Reading a modelled interface: a minibinder against a LexA family protein

The target is a LexA family protein from Methylorubrum populi, and the sequence shown may be one domain of it. The binder is a minibinder of 91 residues. The structures and the outcomes alike are computed, and nothing here has been measured.

Target sequence: MTPIGLTKRQAVTLGLITERLNATGISPSYDELAAHLGLRSKSGVCRVIDQLVERGHLVRLDRRARGLGLPSSEAAIVAQMLERAAASAAEDGFSVRLSRPVAMLLLRRCEQTGRLPGDVIATAVARHLGGGNA

Starting design: SDDEDDANDPNSIPFYIKNPGLLRKFKRALRRLLRRFLRELAKLRAAGDRAGIRALVRKVVRDAERAVRRYRREARRLKRQYQAFVRKVNQ

The two are predicted to dock like this:
């Protein structure tokens, strides 16, 4: 019996993942899923998994293998909390203001070397902190 | 100090800084927390220990909050170091 709105392959795949998560707490590998489904490659498994995640039947806990969970499981809740913390930290940058003469020198060097201004500044700060004792 | 109101200075140019090394270290710490949590969760599920699972979830939340506070402290320290350096080079 196919759940409403899922293809047979989607429903079988979801069932296999659910059974494994309930039994062990760890999702199957894509190789294990491919073997059970009779597929020759992982790309077909990847597509089915993406469709199940998009439809809200699975949650991607980690980009690595075995990184799937059920939407309301403890694993999914904790993984989402940690991902939100990481995303919040990624927004946690700041600005520094360089005088026009210093900024122009920086930008000229960036053009000559192909490096980004933030990377050049970070390197300079690291050298200052590592070699600031004379 | 945080000089965001320096927007009125036409002779200074803002450059946005992310904390790339510090952020990478923080993300690794969170991944370690997740991995440890999943390992312990599997053991408690096998034992049918629902109270243990609730306690484990509370623990990982507290550990994550500690990691966030440490990251925030280190990020503020790094920001001050950047501001001090920038003040020096602007002279």
């Amino acid at each position: 019996m196919t759940p409403i709105g899922l293809t047979k392959r989607q429903a079988v795949t979801l069932g296999l993942i659910t059974e494994r998560l309930n039994a062990t707490g760890i999702s199957p590998s894509y190789d294990e899923l491919a073997a059970h489904l009779g597929l020759r490659s992982k790309s077909g498994v990847c597509r089915v998994i993406d469709q199940l995640v998009e439809r809200g039947h699975l949650v991607r806990l980690d980009r690595r293998a075995r990184g799937l969970g059920l939407p309301s499981s403890e694993a999914a809740i904790v993984a989402q909390m940690l991902e939100r913390a990481a995303a919040s930290a990624a927004e946690d940058g700041f600005s520094v203001r360089l005088s026009r003469p210093v900024a122009m020198l920086l930008l000229r060097r960036c053009e000559q070397t192909g490096r980004l201004p933030g990377d050049v500044i970070a390197t300079a700060v690291a050298r200052h902190l590592g070699g600031g004792n004379a | 100090s945080d000089d965001e109101d320096d927007a009125n200075d036409p002779n200074s140019i803002p450059f946005y800084i992310k904390n790339p090394g510090l952020l990478r270290k923080f993300k690794r710490a969170l991944r370690r927390l997740l991995r440890r949590f999943l390992r312990e969760l599997a053991k408690l599920r096998a034992a049918g220990d629902r109270a243990g699972i609730r306690a484990l979830v509370r623990k990982v939340v507290r550990d994550a909050e500690r990691a966030v506070r440490r990251y925030r402290r280190e990020a503020r320290r790094l920001k001050r170091q950047y501001q001090a350096f920038v003040r020096k080079v602007n002279q």

In the starting model, the binder meets the target in three ways. Its short strand, I13 to I17, pairs backbone to backbone with the target strand F94 to L98, and F15 reaches the target's A103, L106, L107, P117 and I121. Its second helix lays L23, F26, L30, L34 and F37 along target helices rich in alanine, from E74 to A90. Its long third helix brings Y82, F85 and V86 to the target's strand and to A122, A124 and V125, while R72 forms a salt bridge with the target's D92. This design is the first current lead. Each variant below is compared with the lead of its moment.

What happens if L30→Y, in the second helix, and V89→W, near the end of the third, are made together?

Result: Predicted affinity decreases. Y30 keeps the leucine's contact with the target's A86 and adds L82, while W89 gains L98, V102 and A124. K27 loses A86 and F37 loses E74. The added contacts do not explain the decline; perhaps the extra bulk costs some fit. The current lead stays as it was.

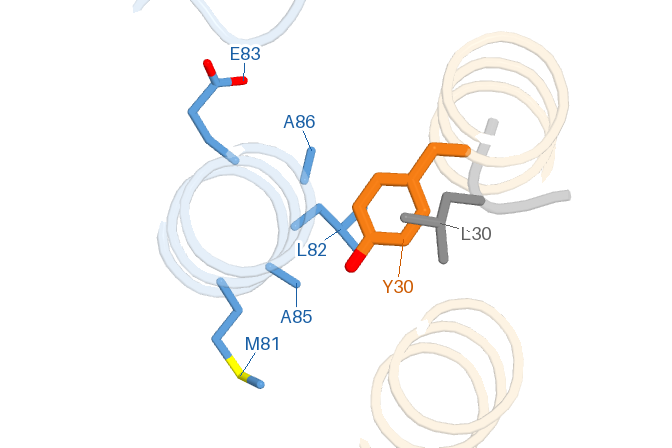
Close-up of L30→Y, with the old side chain gray, the new one orange and target residues M81, L82, E83, A85 and A86 blue. Only one of the repeated predictions is pictured each time, with dashes for its possible hydrogen bonds; the text follows the consensus of the predictions, so the two can differ.

Does the interface need charge at the edge? This variant pairs D6→M, in the first helix, with R72→M, in the third.

Result: Predicted affinity is about unchanged, and neither change is carried forward. M6 keeps its backbone hydrogen bond to the target's R97. M72 gives up both the hydrogen bond to S88 and the salt bridge with D92, since methionine has no charge. That salt bridge may therefore matter less than its chemistry suggests.

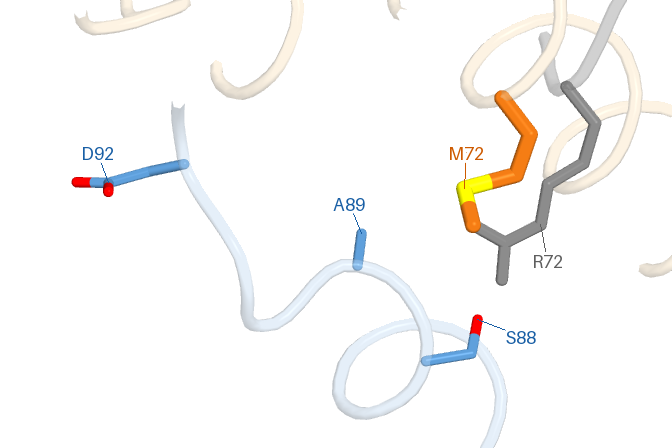
Close-up of R72→M with target residues S88, A89 and D92.

The binder's R35 sits near the target's R64, where like charges meet, and A64 lies close to the target's M81 and L82. What do R35→K and A64→D do?

Result: The modelled interaction is about as strong as before, so the lead is kept. K35 is still positive but makes no lasting contact. D64 rests against M81 and L82, an oily pair that offers an acid no obvious partner. This spot is probably peripheral enough to tolerate the mismatch.

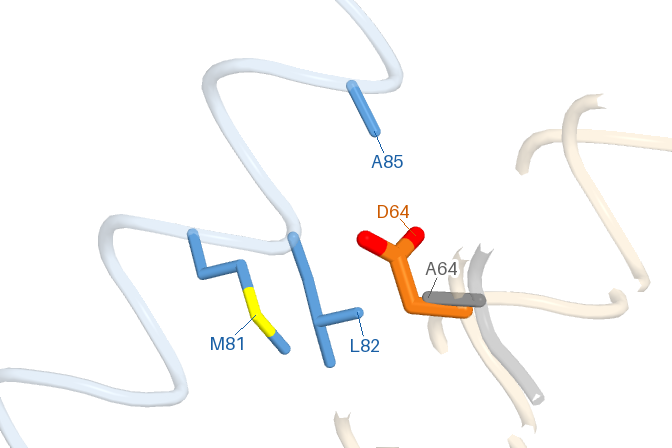
Close-up of A64→D with target residues M81, L82 and A85.

How much do Y16 in the strand and L23 in the second helix contribute? This variant makes Y16→E and L23→S, along with R66→K at a position that does not contact the target.

Result: Predicted affinity hardly moves, and the lead is unchanged. E16 loses the tyrosine side chain's hydrogen bond to the backbone of G93 and its packing against G93 and F94. S23 loses A89 and A90, and K27 loses A86. The contacts do not explain why so much can go at so little predicted cost.

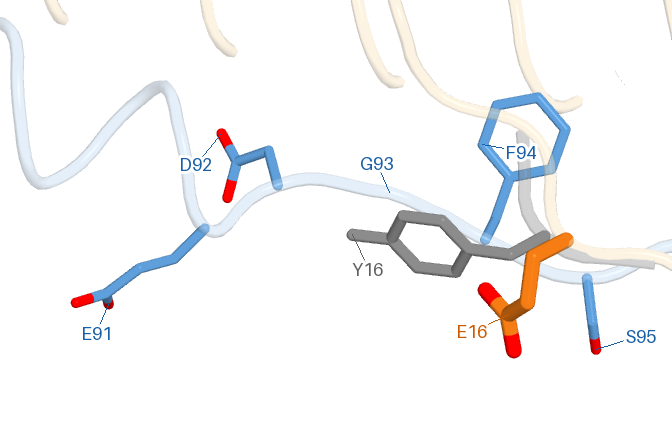
Close-up of Y16→E with target residues E91, D92, G93, F94 and S95.

Now three changes at once: N19→S in a loop, F37→G in the second helix and Y82→L in the third. Can the binder absorb them?

Result: This variant is predicted to weaken binding by a large margin, and the lead stays. In the lead, F37 lies against the target's E74 and V78, and Y82 covers F94, V96, I121, A122 and V125. The new model does not place the binder reliably, so its contacts cannot be read. Glycine, which lacks a side chain and loosens helices, is one plausible culprit, but the three changes cannot be separated.

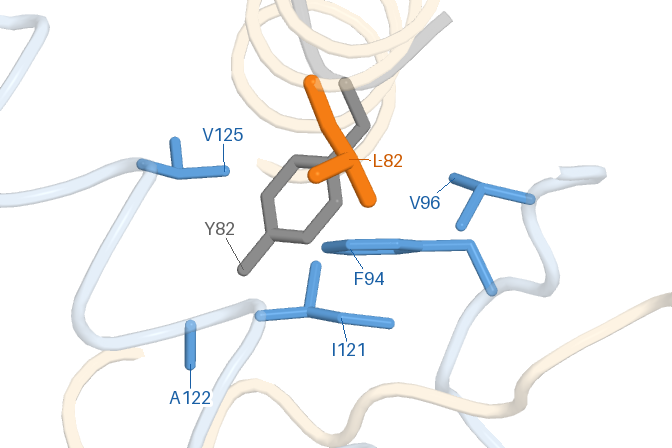
Close-up of Y82→L with target residues F94, V96, I121, A122 and V125.

What if the same tyrosine becomes a smaller, branched residue while a neighbour grows? The changes are S12→A, L78→F and Y82→V.

Result: The modelled interaction gets stronger, and all three changes carry forward in a new current lead. A12 keeps the backbone hydrogen bond to the target's R97 but not the serine side chain's own. V82 retains F94 and I121 and gives up V96, A122 and V125. F78, where leucine had no lasting contact, now meets F94 and A122. The new aromatic surface may make up for the smaller residue at 82, though no variant isolates it.

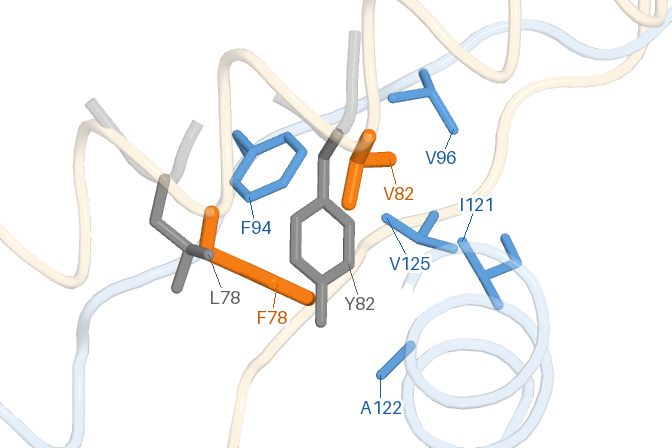
Close-up of Y82→V and L78→F with target residues F94, V96, I121, A122 and V125.

Can the helices do with different oily side chains? This variant makes K27→L and L34→I in the second helix and F85→V in the third.

Result: Predicted affinity decreases, so the lead stays. L27 loses A86. I34 trades A79 for L61 and D62 while keeping L82. V85 still meets V125 and H128 but no longer A124, and L23 and L30 lose their alanine contacts too. Valine's smaller surface at 85 may be part of the cost.

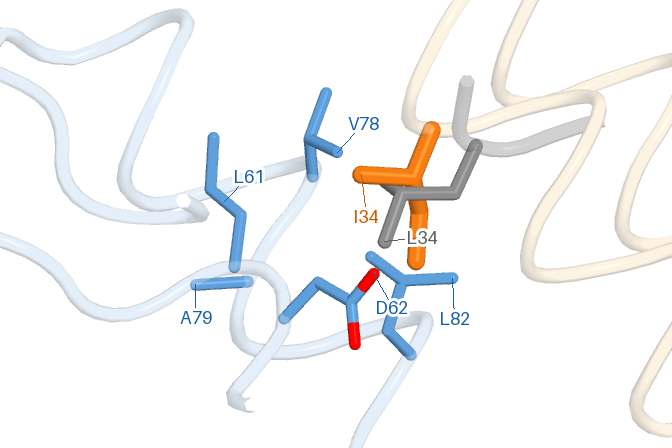
Close-up of L34→I with target residues L61, D62, V78, A79 and L82.

Would tryptophan serve better? Here L38→W and V86→W are combined with F85→I.

Result: The modelled interaction gets much weaker, and the lead is kept. W38 holds L61 but loses A75, and I85 again loses A124. W86 actually gains R97 and I121, plus a side-chain hydrogen bond to the backbone of R97. More contact does not mean a better prediction here; so large a side chain may disturb the packing around it.

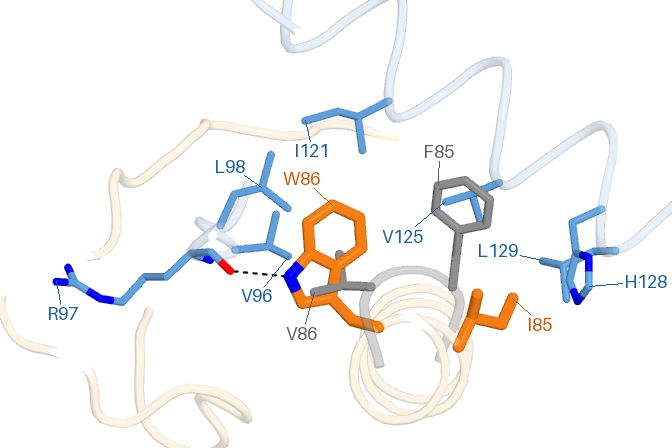
Close-up of V86→W and F85→I with target residues V96, R97, L98, I121, V125, H128 and L129.

N90, near the binder's end, makes side-chain hydrogen bonds to S99 and to the backbone of R97 and S99. What follows from N90→L together with A64→L?

Result: Predicted affinity is essentially level, and the lead does not change. L90 loses those hydrogen bonds and its packing against L98 and S99, and meets V102 instead. L64 settles against M81 and L82. Elsewhere, R72 loses S88 and D92. The new oily contacts may offset the polar ones given up.

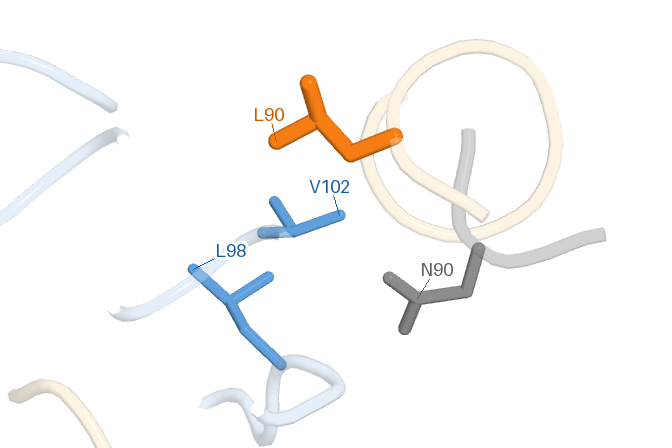
Close-up of N90→L, with the old binder laid onto the new pose, and target residues L98 and V102.

What does trimming the strand and enlarging the helix do? The changes are I17→V and A75→F.

Result: This variant is predicted to strengthen binding, and both changes join the current lead. V17 keeps its backbone pairing with F94 and its contact with F94 and I121, but drops V96 and G118. F75 covers D92, G93 and F94, where alanine had no lasting contact. An aromatic ring beside F94 is a likely benefit, though the two changes arrive together.

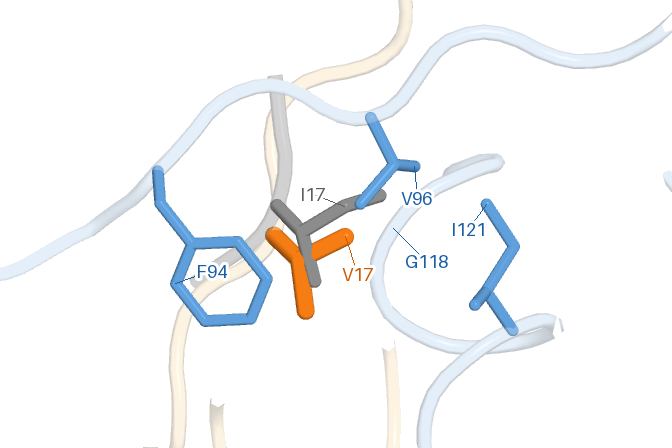
Close-up of I17→V with target residues F94, V96, G118 and I121.

Is R72 needed in this newer lead? This variant makes R72→S, with N11→K in the loop before the strand.

Result: The predicted strength stays about the same, and neither change is kept. S72 is too short to replace the arginine's contacts with S88 and D92, and both vanish. K11, like the asparagine before it, only grazes the target's R100. As with methionine at 72, losing the salt bridge carries no clear predicted penalty.

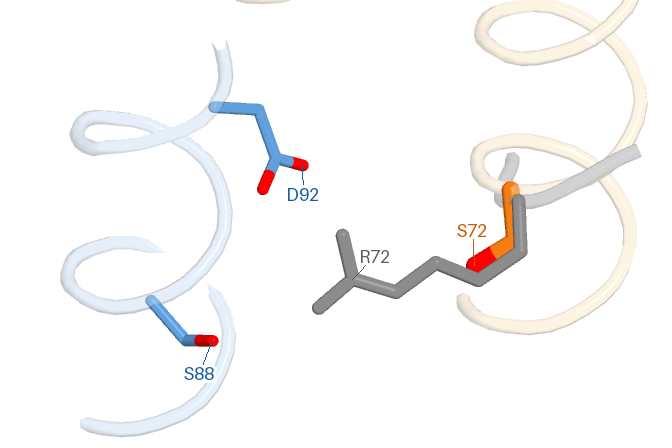
Close-up of R72→S with target residues S88 and D92.

What if two positions go back to their starting residues, V17→I and F75→A, while A12→Q tries something new?

Result: Predicted affinity decreases, and the lead holds. I17 regains V96 and keeps the strand pairing. Q12 loses the backbone hydrogen bond to R97, though it still lies against that residue. A75 retains no more than a passing touch on D92. The missing aromatic surface at 75 is a reasonable suspect, but not an isolated one.

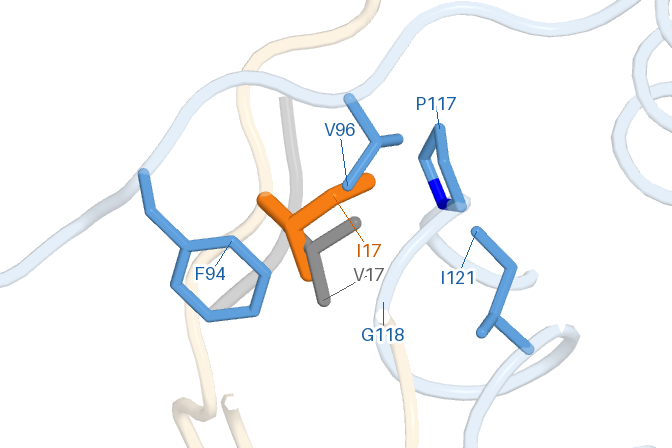
Close-up of V17→I with target residues F94, V96, P117, G118 and I121.

Does position 78 need its ring? F78→L restores the starting residue, alongside K27→M in the second helix.

Result: The modelled interaction becomes far weaker, so the lead remains. M27 keeps the lysine's contact with A86. L78 loses A122 and merely brushes F94, while L38 loses L61 and Y71 loses D92. Since M27 holds its contact, the lost aromatic surface at 78 is the likelier cause, without being proven.

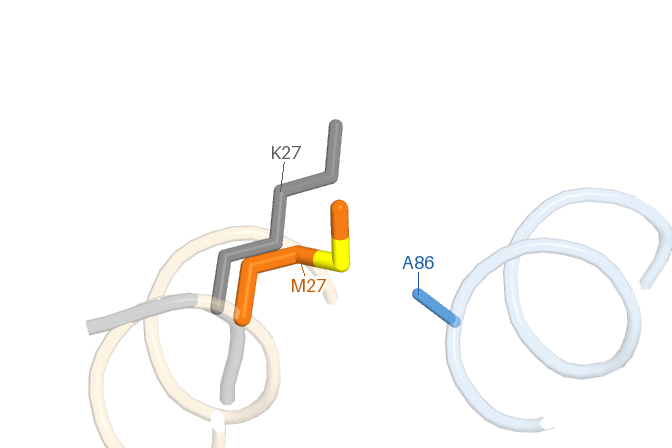
Close-up of K27→M with target residue A86.

F15 is the strand residue with the widest reach into the target. What do F15→Y, F26→V and K27→F do together?

Result: The variant is predicted to bind less well, and the lead stays. Y15 keeps its backbone pairing with V96 and most of its neighbours but loses L107. V26 loses A85 and nearly all of A89, while F27 still meets A86. Tyrosine's added hydroxyl may suit the oily surroundings of position 15 poorly, and valine's smaller surface at 26 may also count.

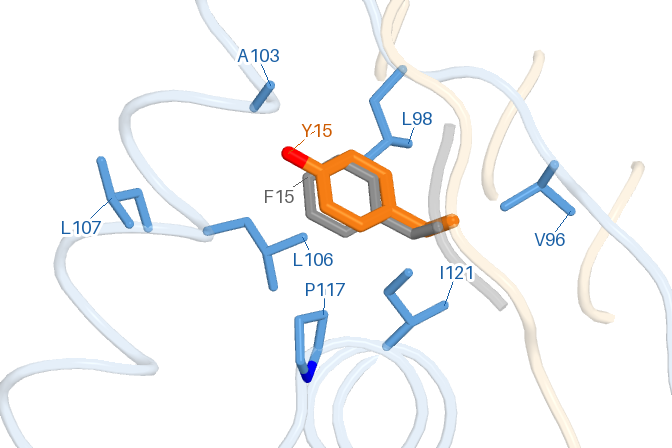
Close-up of F15→Y with target residues V96, L98, A103, L106, L107, P117 and I121.

Can a smaller oily residue fill the same place? This variant makes F15→L, with V60→I in the third helix.

Result: Predicted affinity decreases, and the lead is unchanged. L15 keeps the backbone pairing, L98, P117 and I121, but loses A103, L106 and L107. I60 holds V78 just as valine does. Leucine probably covers too little of this oily surface.

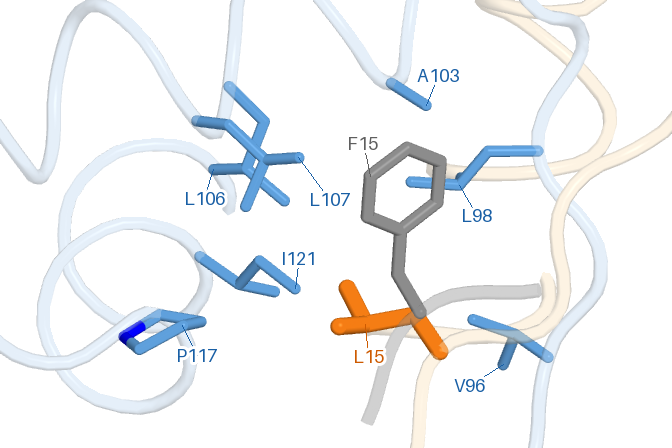
Close-up of F15→L with target residues V96, L98, A103, L106, L107, P117 and I121.

What if V86 becomes polar? V86→N comes with L23→F in the second helix and A7→S in the first.

Result: Binding is predicted to weaken, and nothing is carried forward. F23 keeps A89 and A90, and S7 stays at the fringe of R97. N86 swaps the packing against V96 and L98 for a side-chain hydrogen bond to the backbone of R97. A polar side chain is probably a poor match for those two oily neighbours.

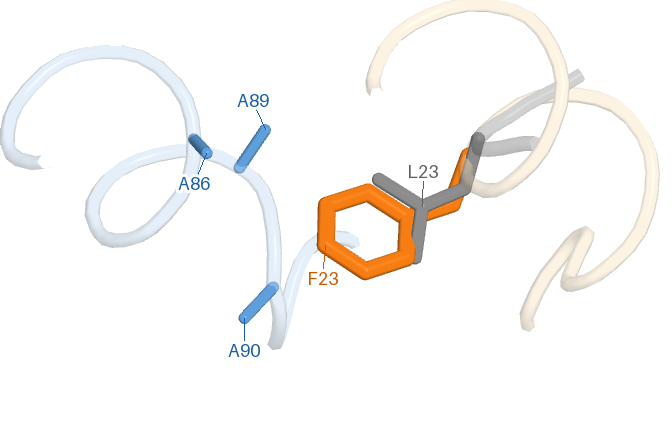
Close-up of L23→F with target residues A86, A89 and A90.

Can the strand's large residue move along by two? This variant makes F15→L and V17→F, with R50→Q away from the target.

Result: Predicted affinity falls sharply, and the lead stays. Both strand pairings survive. F17 now reaches V96, L106, P117 and G118 as well as F94 and I121, whereas L15 is left with L98 alone. D9 also loses its backbone hydrogen bond to R97. The larger residue at 17 may be taking space that F15 fills in the lead.

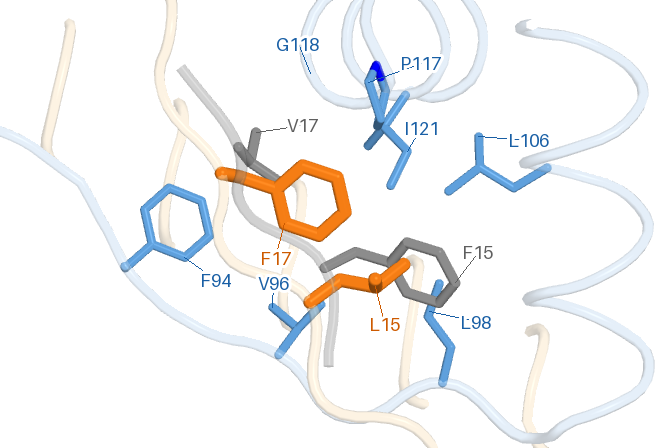
Close-up of F15→L and V17→F with target residues F94, V96, L98, L106, P117, G118 and I121.

How do F78→Q and V82→L fare in the third helix, with R50→Y, again away from the target?

Result: The modelled interaction gets weaker, so the lead is kept. L82 holds F94 and V125 and gains V96. Q78 loses A122 and has just a slight touch on F94. Glutamine's polarity, where an aromatic ring sat, may explain the drop better than the change at 82.

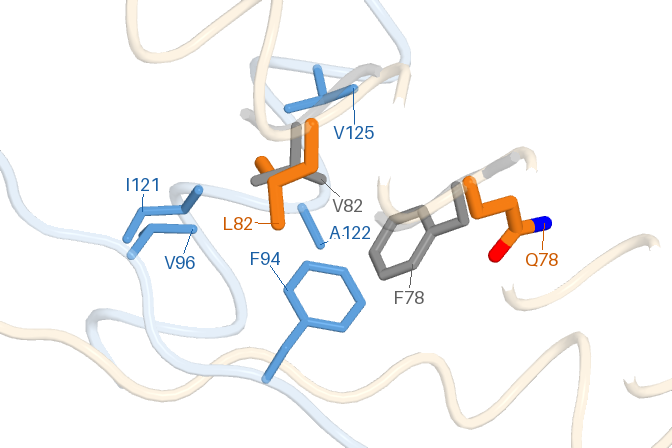
Close-up of V82→L and F78→Q with target residues F94, V96, I121, A122 and V125.

What do D9→H, in the loop before the strand, and A64→F, in the third helix, bring?

Result: Predicted affinity is roughly the same, and the lead stands. H9 loses the backbone hydrogen bond to R97 and hovers near S99. F64 lies against M81, L82 and A85, yet R72 loses S88 and D92. The gains and losses may simply cancel.

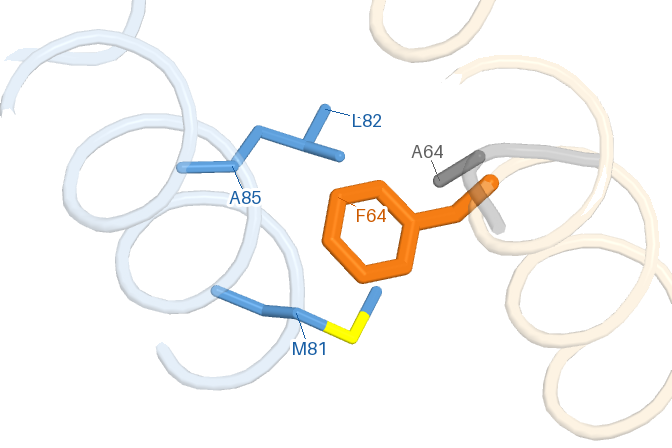
Close-up of A64→F with target residues M81, L82 and A85.

The best design overall is therefore the lead that carries S12→A, I17→V, A75→F, L78→F and Y82→V. It is predicted to bind far more strongly than the starting design, and its modelled interface is confident.

Final design: SDDEDDANDPNAIPFYVKNPGLLRKFKRALRRLLRRFLRELAKLRAAGDRAGIRALVRKVVRDAERAVRRYRREFRRFKRQVQAFVRKVNQ

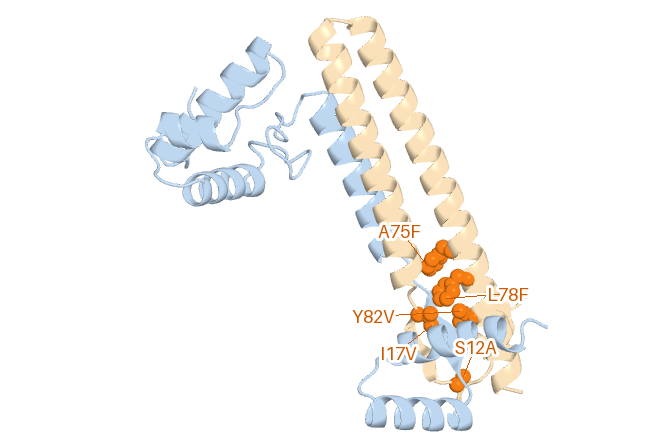
The whole final complex, with the target pale blue, the binder pale orange and the side chains that differ from the start shown as orange spheres.

What does this target want from a binder? The predictions favor a strand that pairs with the target's F94 to L98, with phenylalanine at 15 facing the oily patch around L98, L106 and I121. Every variant that replaces F15 is predicted to be weaker, though always in company with other changes. At 17, a compact branched residue such as valine looks suitable; phenylalanine there coincides with a large predicted loss, but so does the loss of F15.

On the third helix, the predictions favor aromatic rings at 75 and 78, close to F94. They arrive in the two variants that improve the lead, and removing either coincides with a decline. Valine at 82 belongs to the best design, although its own share is unknown. Phenylalanine at 85 and valine at 86 look worth keeping: smaller residues at 85, and either tryptophan or asparagine at 86, appear only in weaker variants.

The second helix lies along alanines and calls for oily side chains that fit closely, as L30, L34 and F37 do. Position 64 tolerates acidic, oily and aromatic residues alike, and the salt bridge at R72 seems dispensable in the models. What to avoid is polarity against the oily strand face, glycine within a contacting helix, and bulk added only to collect more contacts.